User: The target is a TetR family transcription regulator from Lactobacillaceae. Its site spans several helices and their connecting loops, and the binder is a 69-residue helical miniprotein.

Target sequence: MRKDAQINQQKILTAARQLFAARSIETVSMKDIATAAGIGPGTLYRHYAHKSTLCLALVTDRVATFIKTNQVYLTTTSVGAAARFDHVIGEYLAIREHNMALLMNVEAGEPGRRQFYQSELYQQLCDLLTQLVRDLKPTLSKPACEFQADMLIAMLKGTSYAFQRQWRGRSQSELLAQLHALMVTE

Starting binder: MSAATQERVTQALFAFLRGDLAETARILQEMREYSAQLPEDDEDYLTEEDFEEIYKGYQLAAFVVEVLR

A model of the two together, with the target as the first chain:
């Protein structure tokens, strides 16, 4: 991506994030975003054909940042493994809560599952959570830690999370406490 | 790239997210053929490295949708 295209992309994402924080997503037009970003509408459409793909880009950026910052956190922190677990998983749950509305208009079908596993972001998330489990359970083999990381991702996926929040009525703090009880063992 | 090319990238993405990989591949191949006719300084000229990055973006999108939606 060219330097000036990266600058425009950053302007677009920043402006969109600010507008969506202040107003409901439905009320913010692509024209509003272009104006707030200080660019022409034609320039905006060269980066994002639809508001839904812009929203997807915002969430993707947030998830990538989460993974990157926590990779550093796990290598630099002095707190114990249980506190590391609570920090990482607590931040993930906060991302879920703040970003669900952004994904409401994204079209997706059931046959996409294999493509999910092939993404670099999935591999990076798996590596992050595997290290988190290795910190918690230092005598466990790496493949066993990878399995537990896979199960943690499965427990945190959309329909599983939505069921706990919406049908069971569990709070974010209760979900974190229950995940802690499952994963943080003696 | 132009807005028209971005729209094609986006249509291939929507097909990808539906799991219609044949449609995704068809659109990307049409884009390759169109790009091959362009001068290298054209805004719509795309290298194979560019197509690889586009496809990686589709995989990222599938991950985000599957995990967070």
């Amino acid at each position: 991506m060219r330097k000036d295209a990266q600058i425009n992309q950053q302007k677009i994402l920043t402006a969109a994030r600010q507008l969506f924080a202040a107003r409901s997503i439905e009320t913010v037009s692509m024209k509003d975003i272009a104006t707030a970003a200080g660019i022409g509408p034609g320039t905006l459409y060269r980066h994002y054909a639809h508001k839904s793909t812009l929203c997807l880009a915002l969430v993707t950026d947030r998830v990538a940042t989460f993974i990157k910052t926590n990779q550093v956190y796990l290598t630099t922190t002095s707190v114990g493994a249980a506190a590391r677990f609570d920090h990482v998983i607590g931040e993930y749950l906060a991302i879920r809560e703040h970003n669900m509305a952004l994904l409401m208009n994204v079209e997706a079908g059931e046959p996409g599952r294999r493509q999910f596993y092939q993404s670099e972001l999935y591999q990076q998330l798996c590596d992050l959570l595997t290290q988190l489990v290795r910190d918690l359970k230092p005598t466990l083999s790496k493949p066993a830690c990878e399995f537990q990381a896979d199960m943690l991702i499965a427990m945190l996926k959309g329909t599983s999370y939505a069921f706990q929040r919406q049908w069971r009525g569990r709070s974010q703090s209760e979900l974190l406490a229950q995940l802690h009880a499952l994963m943080v063992t003696e | 790239m132009s807005a028209a090319t971005q729209e094609r990238v986006t249509q291939a993405l929507f097909a990808f997210l539906r799991g219609d990989l044949a449609e995704t591949a068809r659109i990307l191949q049409e884009m390759r053929e169109y790009s091959a006719q362009l001068p290298e300084d054209d805004e719509d000229y795309l290298t194979e490295e560019d197509f690889e990055e586009i496809y990686k973006g589709y995989q990222l999108a599938a991950f985000v949708v599957e995990v967070l939606r």

How are swaps in the binder judged?

Advisor: Each trial is compared with the parent, the best design so far. All structures and binding changes come from computation, not measurement.

User: Binder Gln6 hydrogen-bonds to the backbone of target Arg46 and His47, while binder Arg18 grazes the loop around target Gly109. Imagine a version differing only by Gln6Tyr + Arg18Asn. How would its affinity compare?

Advisor: Its predicted affinity is far lower, so the parent stays. No reliable bound arrangement emerges. Tyrosine may be unable to reproduce the glutamine's hydrogen bonds, but either swap could be responsible.

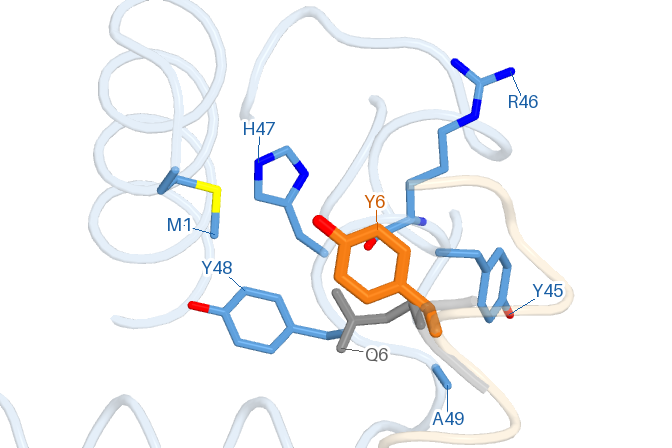
Gln6Tyr beside target Arg46, His47 and Tyr48, with the old side chain gray, the new one orange and target residues blue. These views use one predicted model apiece and draw its polar contacts as dashes; the text counts only contacts that most of the models share.

User: In the binder's third helix, Gln59 touches target Gln118 and Ser119, and Val64 meets target Leu56, Val59, Thr60 and Leu103. How would you describe the impact of Gln59Glu + Val64Leu?

Advisor: Positive, by prediction, and this becomes the parent. Glu59 adds contact with target Gln115, while Leu64 keeps the valine's partners except Leu103. The larger leucine may fill this mostly hydrophobic patch better, though this trial cannot separate the swaps.

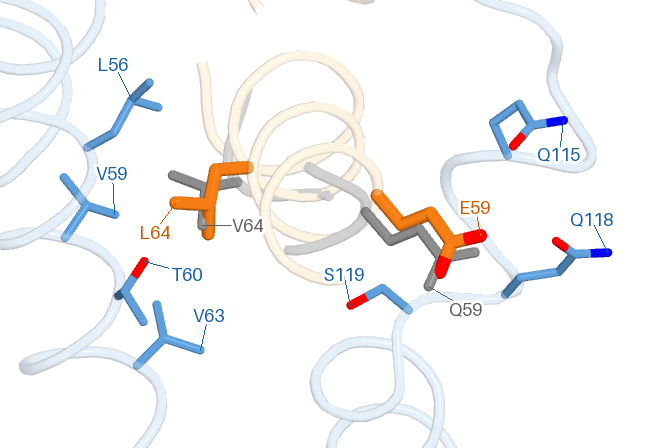
Gln59Glu + Val64Leu with target Leu56, Val59, Thr60, Gln115, Gln118 and Ser119.

User: Binder Phe63 nestles among target Val63, Leu121, Tyr122 and Leu125. Does the Phe63Tyr variant still hold on as well?

Advisor: No, it is predicted to hold on far less well, with no dependable placement, and is dropped. Tyrosine adds only a hydroxyl, so this greasy pocket probably lacks the room or the hydrogen-bond partner for it.

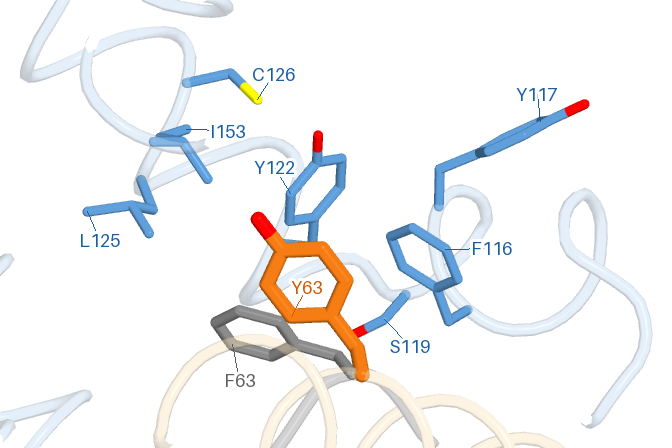
Phe63Tyr laid onto the parent's pose, near target Phe116, Tyr122, Leu125 and Ile153.

User: Binder Glu59 rests against target Gln115, Gln118 and Ser119. How should Glu59Thr rank against the parent?

Advisor: Level with it in predicted binding, so the parent stays. Threonine keeps target Gln118 and Ser119 but loses Gln115, suggesting that neither that contact nor the negative charge matters much.

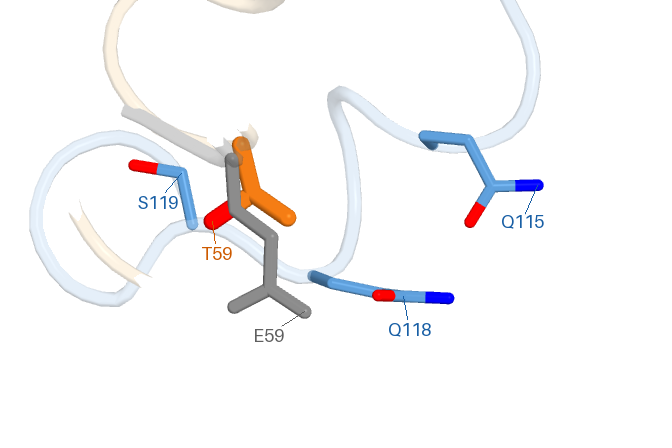
Glu59Thr beside target Gln115, Gln118 and Ser119.

User: Glu59Ser puts something smaller beside those same target residues. Is it a help, a hindrance, or neither?

Advisor: Neither, really, in the model, and Glu59 remains. Serine reaches only target Ser119, so a long side chain appears unnecessary here.

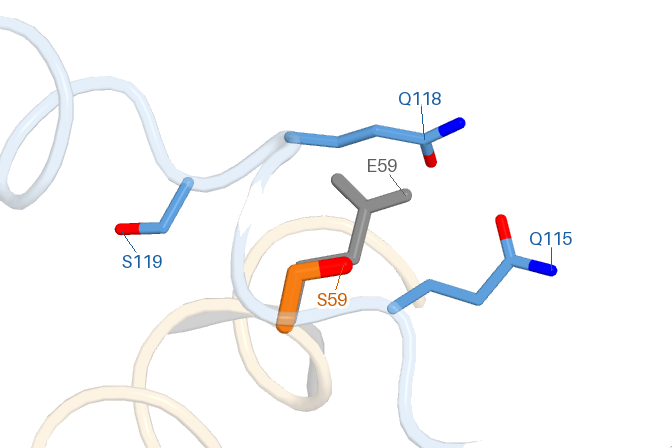
Glu59Ser beside target Gln115, Gln118 and Ser119.

User: Leu13, in the binder's first helix, only brushes target Thr53 and Leu56. Evaluate Leu13Pro: better binder, worse, or equivalent?

Advisor: A far worse binder, as modelled, with no trustworthy complex, so Leu13 stays. Proline lacks the backbone hydrogen a helix needs, and probably distorts this one, displacing neighbours that make closer contact.

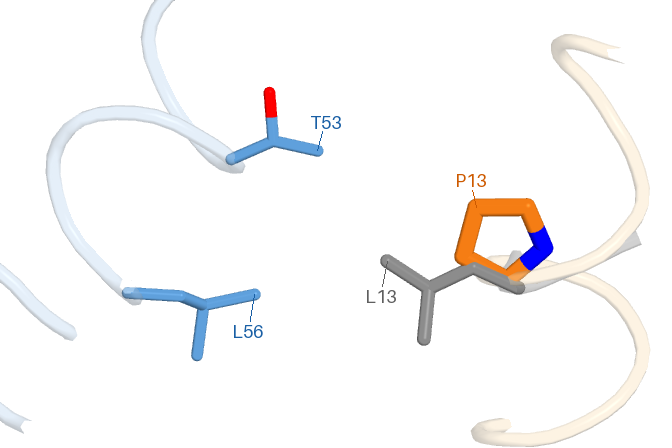
Leu13Pro laid onto the parent's pose, near target Thr53 and Leu56.

User: Binder Leu17 touches target Ala108 and shares a backbone hydrogen bond with target Gly109. Glu43, in a binder loop, forms a salt bridge with target Arg46. How would affinity compare with Leu17Asn + Glu43Tyr?

Advisor: It is expected to be far lower, and the pair is discarded. The binder finds no convincing position. Losing either the nonpolar contact or the charge pairing could explain that.

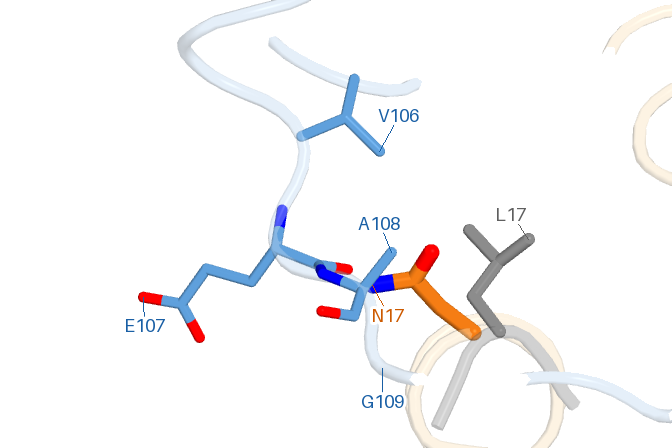
Leu17Asn laid onto the parent's pose, near target Val106, Ala108 and Gly109.

User: Leu60, in the binder's third helix, lies against target Thr60 and Leu121. What is the impact of Leu60Asn?

Advisor: Most likely positive, according to the prediction, and this is the new parent. Asn60 hydrogen-bonds to target Ser119 and the backbone of target Leu121, while binder Lys56 gains contact with target Glu120. An amide probably suits this spot because it can pair with polar groups that leucine cannot satisfy.

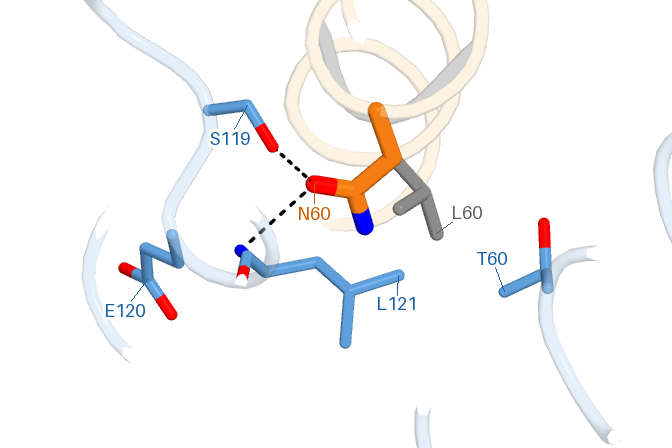
Leu60Asn among target Thr60, Ser119, Glu120 and Leu121.

User: Binder Glu43 pairs with target Arg46, and binder Leu64 covers target Leu56, Val59 and Thr60. Does Glu43Ala + Leu64Arg hold on as well as before?

Advisor: No, its computed hold is far weaker, with no reliable pose, so neither swap is kept. Burying arginine's charge in a hydrophobic patch is probably costly, although removing the salt bridge may contribute too.

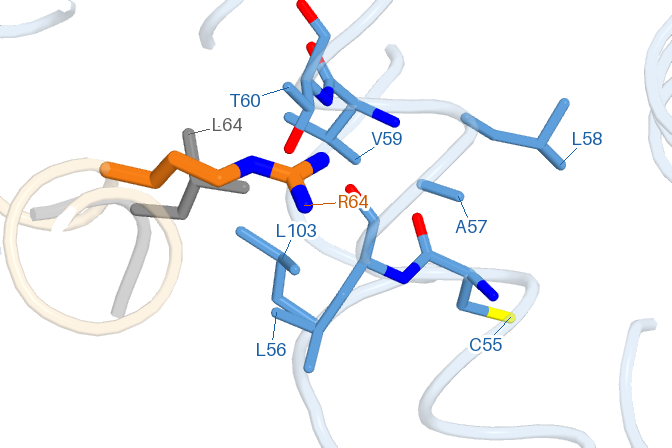
Leu64Arg laid onto the parent's pose, near target Leu56, Val59, Thr60 and Leu103.

User: Binder Gln6 lies along target residues Arg46 to Ala49, hydrogen-bonding to the backbone of Arg46 and His47. Where should Gln6His rank?

Advisor: Below the parent in predicted binding, so Gln6 stays. Histidine keeps the bond to target His47 but loses the one to Arg46, along with the Ala49 contact. Glutamine's flexible amide seems to match this stretch of backbone better than a ring does.

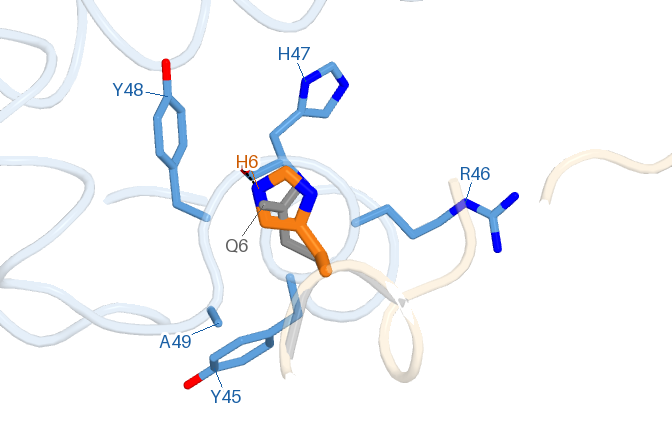
Gln6His beside target Arg46, His47, Tyr48 and Ala49.

User: Binder Tyr58 has no lasting target contact, while Leu64 sits on target Leu56, Val59 and Thr60. What is your verdict on Tyr58Phe + Leu64Val?

Advisor: A predicted hindrance, and the parent stands. Phe58 also lacks a steady partner, and Val64 touches the same patch plus target Leu103, so these contacts alone don't explain the drop. It fits a preference for leucine's bulk, but an indirect effect of Tyr58Phe remains possible.

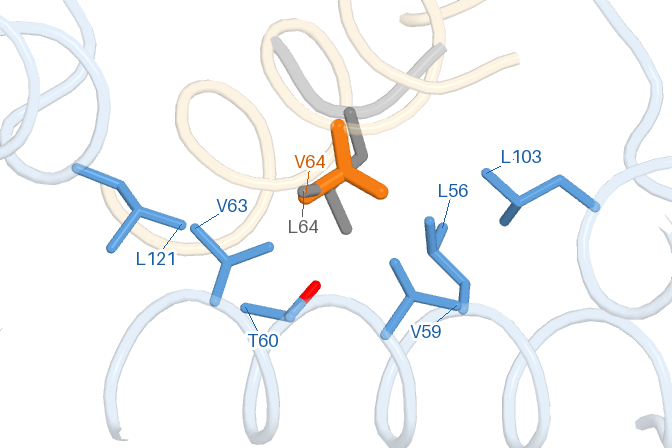
Leu64Val among target Leu56, Val59, Thr60 and Leu103.

User: Binder Glu59 touches target Gln118 and Ser119, and binder Val67 leans on target Phe116 and Tyr122. Is Glu59Arg + Val67Lys better, worse, or equivalent?

Advisor: Far worse in the model, with no credible complex, and it is set aside. A charged lysine against those aromatic rings is the likelier cause, since position 59 has tolerated other swaps, but arginine there is untested alone.

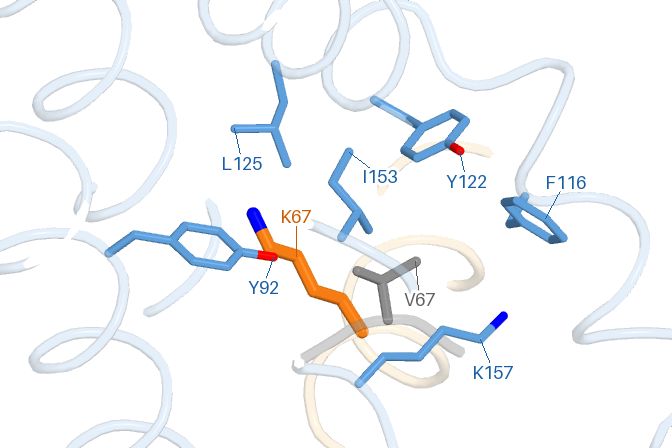
Val67Lys laid onto the parent's pose, near target Tyr92, Phe116, Tyr122 and Lys157.

User: Imagine only Glu59Gln, restoring the binder's original residue beside target Gln118 and Ser119. How would affinity compare?

Advisor: Predicted affinity is roughly unchanged, and the parent keeps Glu59. Glutamine makes the same contacts without the charge. This suggests that Val64Leu supplied the earlier gain from Gln59Glu + Val64Leu.

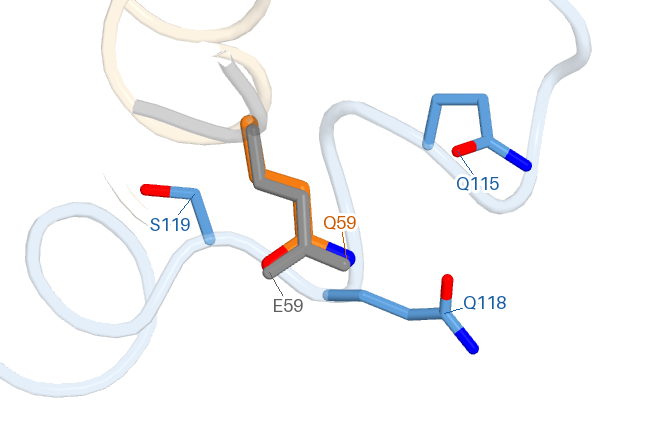
Glu59Gln beside target Gln115, Gln118 and Ser119.

User: Binder Arg18 skims target Gly109, Pro111 and Gly112, while binder Val65 contacts target Val106 and Arg113. How would you describe the impact of Arg18Gln + Val65Trp?

Advisor: Negative, the prediction says, so both are dropped. Gln18 remains peripheral. Trp65 touches target Val106, Ala108 and Pro111 and hydrogen-bonds to the Gly109 backbone, but binder Leu64 loses target Leu56, and binder Glu66 no longer lies against target Arg113. The bulky ring may nudge the helix out of place, though neither swap is isolated.

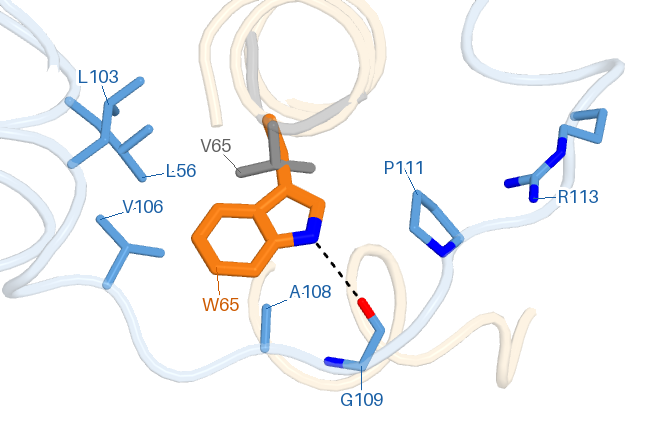
Val65Trp among target Val106, Ala108, Gly109, Pro111 and Arg113.

User: Gly19, in a binder loop, hardly reaches target Pro111 and Gly112, and binder Glu59 meets target Gln118 and Ser119. Does Gly19Leu + Glu59Gln hold on as well?

Advisor: No, it is expected to hold on less well, and the parent stays. Leu19 gains target Arg113, which binder Val65 loses, while Gln59 keeps the glutamate's contacts. Since Glu59Gln alone is neutral, Gly19Leu is the probable cause, perhaps because the turn between helices needs glycine's backbone freedom.

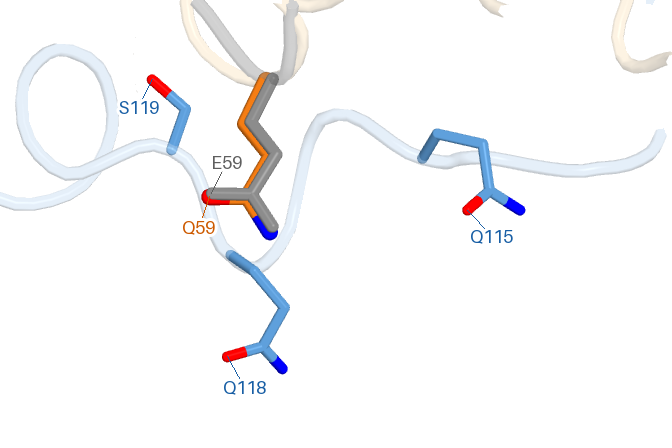
Glu59Gln with target Gln115, Gln118 and Ser119.

User: Phe16, in the binder's first helix, rests on target Gln115. How should Phe16His rank?

Advisor: Level with the parent, as computed, and it is not adopted. Histidine still meets target Gln115, so a smaller, more polar ring seems adequate against this polar neighbour.

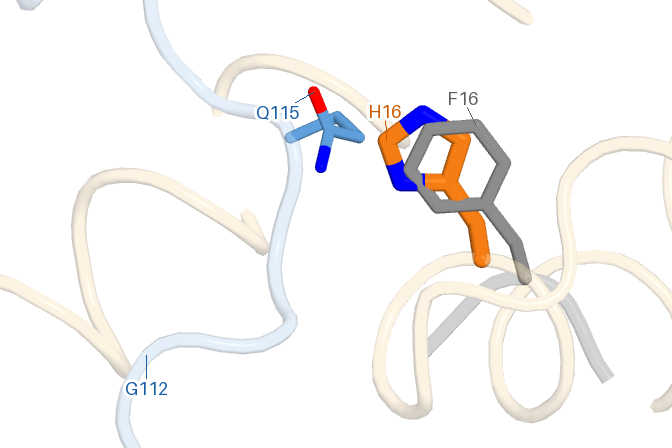
Phe16His beside target Gly112 and Gln115.

User: Binder Glu66 forms salt bridges with target Arg113 and Lys157. The binder's terminal Arg69 hydrogen-bonds to target Arg96, Leu103 and Val106, though it sits near the like charge of Arg113. Is Glu66Asp + Arg69Trp a help, a hindrance, or neither?

Advisor: A hindrance to predicted binding, so the parent is unchanged. Asp66 touches only target Phe116, and Trp69 only target Leu103, with the salt bridges and hydrogen bonds gone. Aspartate is probably too short and tryptophan a poor stand-in for arginine, but their shares of the loss are unknown.

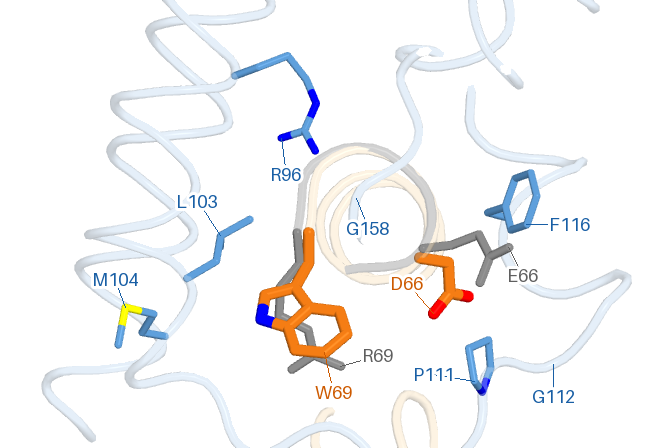
Glu66Asp + Arg69Trp among target Arg96, Leu103, Met104 and Phe116.

User: Evaluate Glu59Gly, which removes the binder side chain touching target Gln118 and Ser119: better, worse, or equivalent?

Advisor: A worse binder by prediction, and it is not kept. Gly59 only grazes target Ser119, and binder Asn60 loses its hydrogen bond to that residue. Serine also sheds contacts here without penalty, so glycine's tendency to loosen a helix is the likelier explanation.

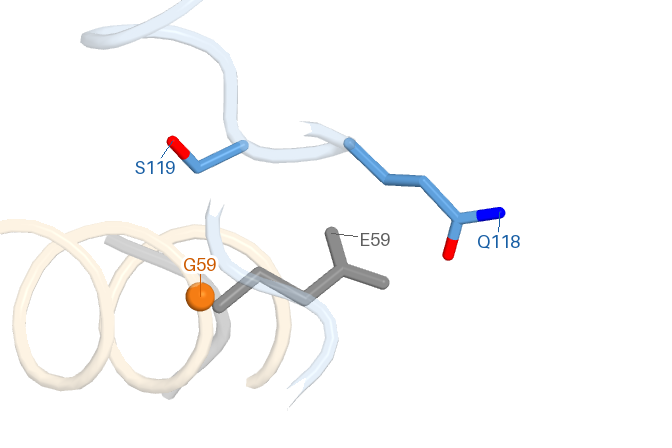
Glu59Gly beside target Gln118 and Ser119.

User: Which design is best overall?

Advisor: The one carrying Gln59Glu + Leu60Asn + Val64Leu. It has a confidently modelled interface and is predicted to bind far better than the start.

Final binder: MSAATQERVTQALFAFLRGDLAETARILQEMREYSAQLPEDDEDYLTEEDFEEIYKGYENAAFLVEVLR

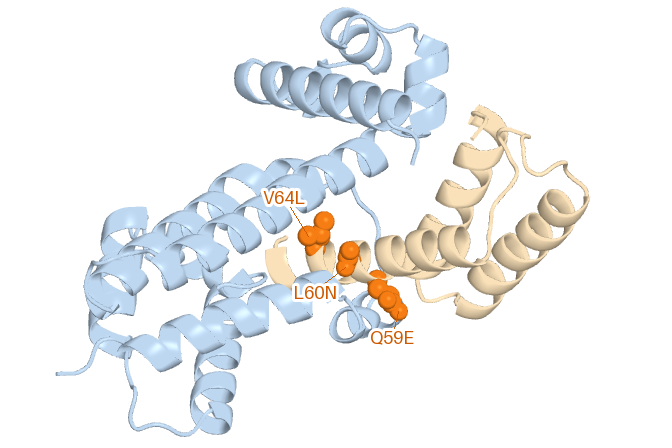
The whole final complex, with the target pale blue, the binder pale orange and the side chains changed from the start as orange spheres.

User: What does this target want from a binder?

Advisor: The predictions favor a third helix with a hydrophobic face: Phe63 in the pocket lined by target Leu121, Tyr122 and Leu125, Leu64 on target Leu56 and Val59, and Val67 against target Phe116 and Tyr122.

Around that core, they favor polar side chains of suitable reach. Binder Asn60 bonds to target Ser119 and Leu121, and binder Gln6 to the backbone of target Arg46 and His47. The binder's salt-bridging Glu43 and Glu66 also look worth keeping, as do Leu17 and Arg69, though each changes only in paired swaps. Binder position 59 accepts glutamate, glutamine, threonine or serine, and position 16 takes phenylalanine or histidine.

The predictions argue against tyrosine at binder position 63, histidine at 6, proline at 13, glycine at 59 and leucine in place of Gly19. Less certainly, they also disfavor positive charges at 64 or 67 and a bulky ring at 65.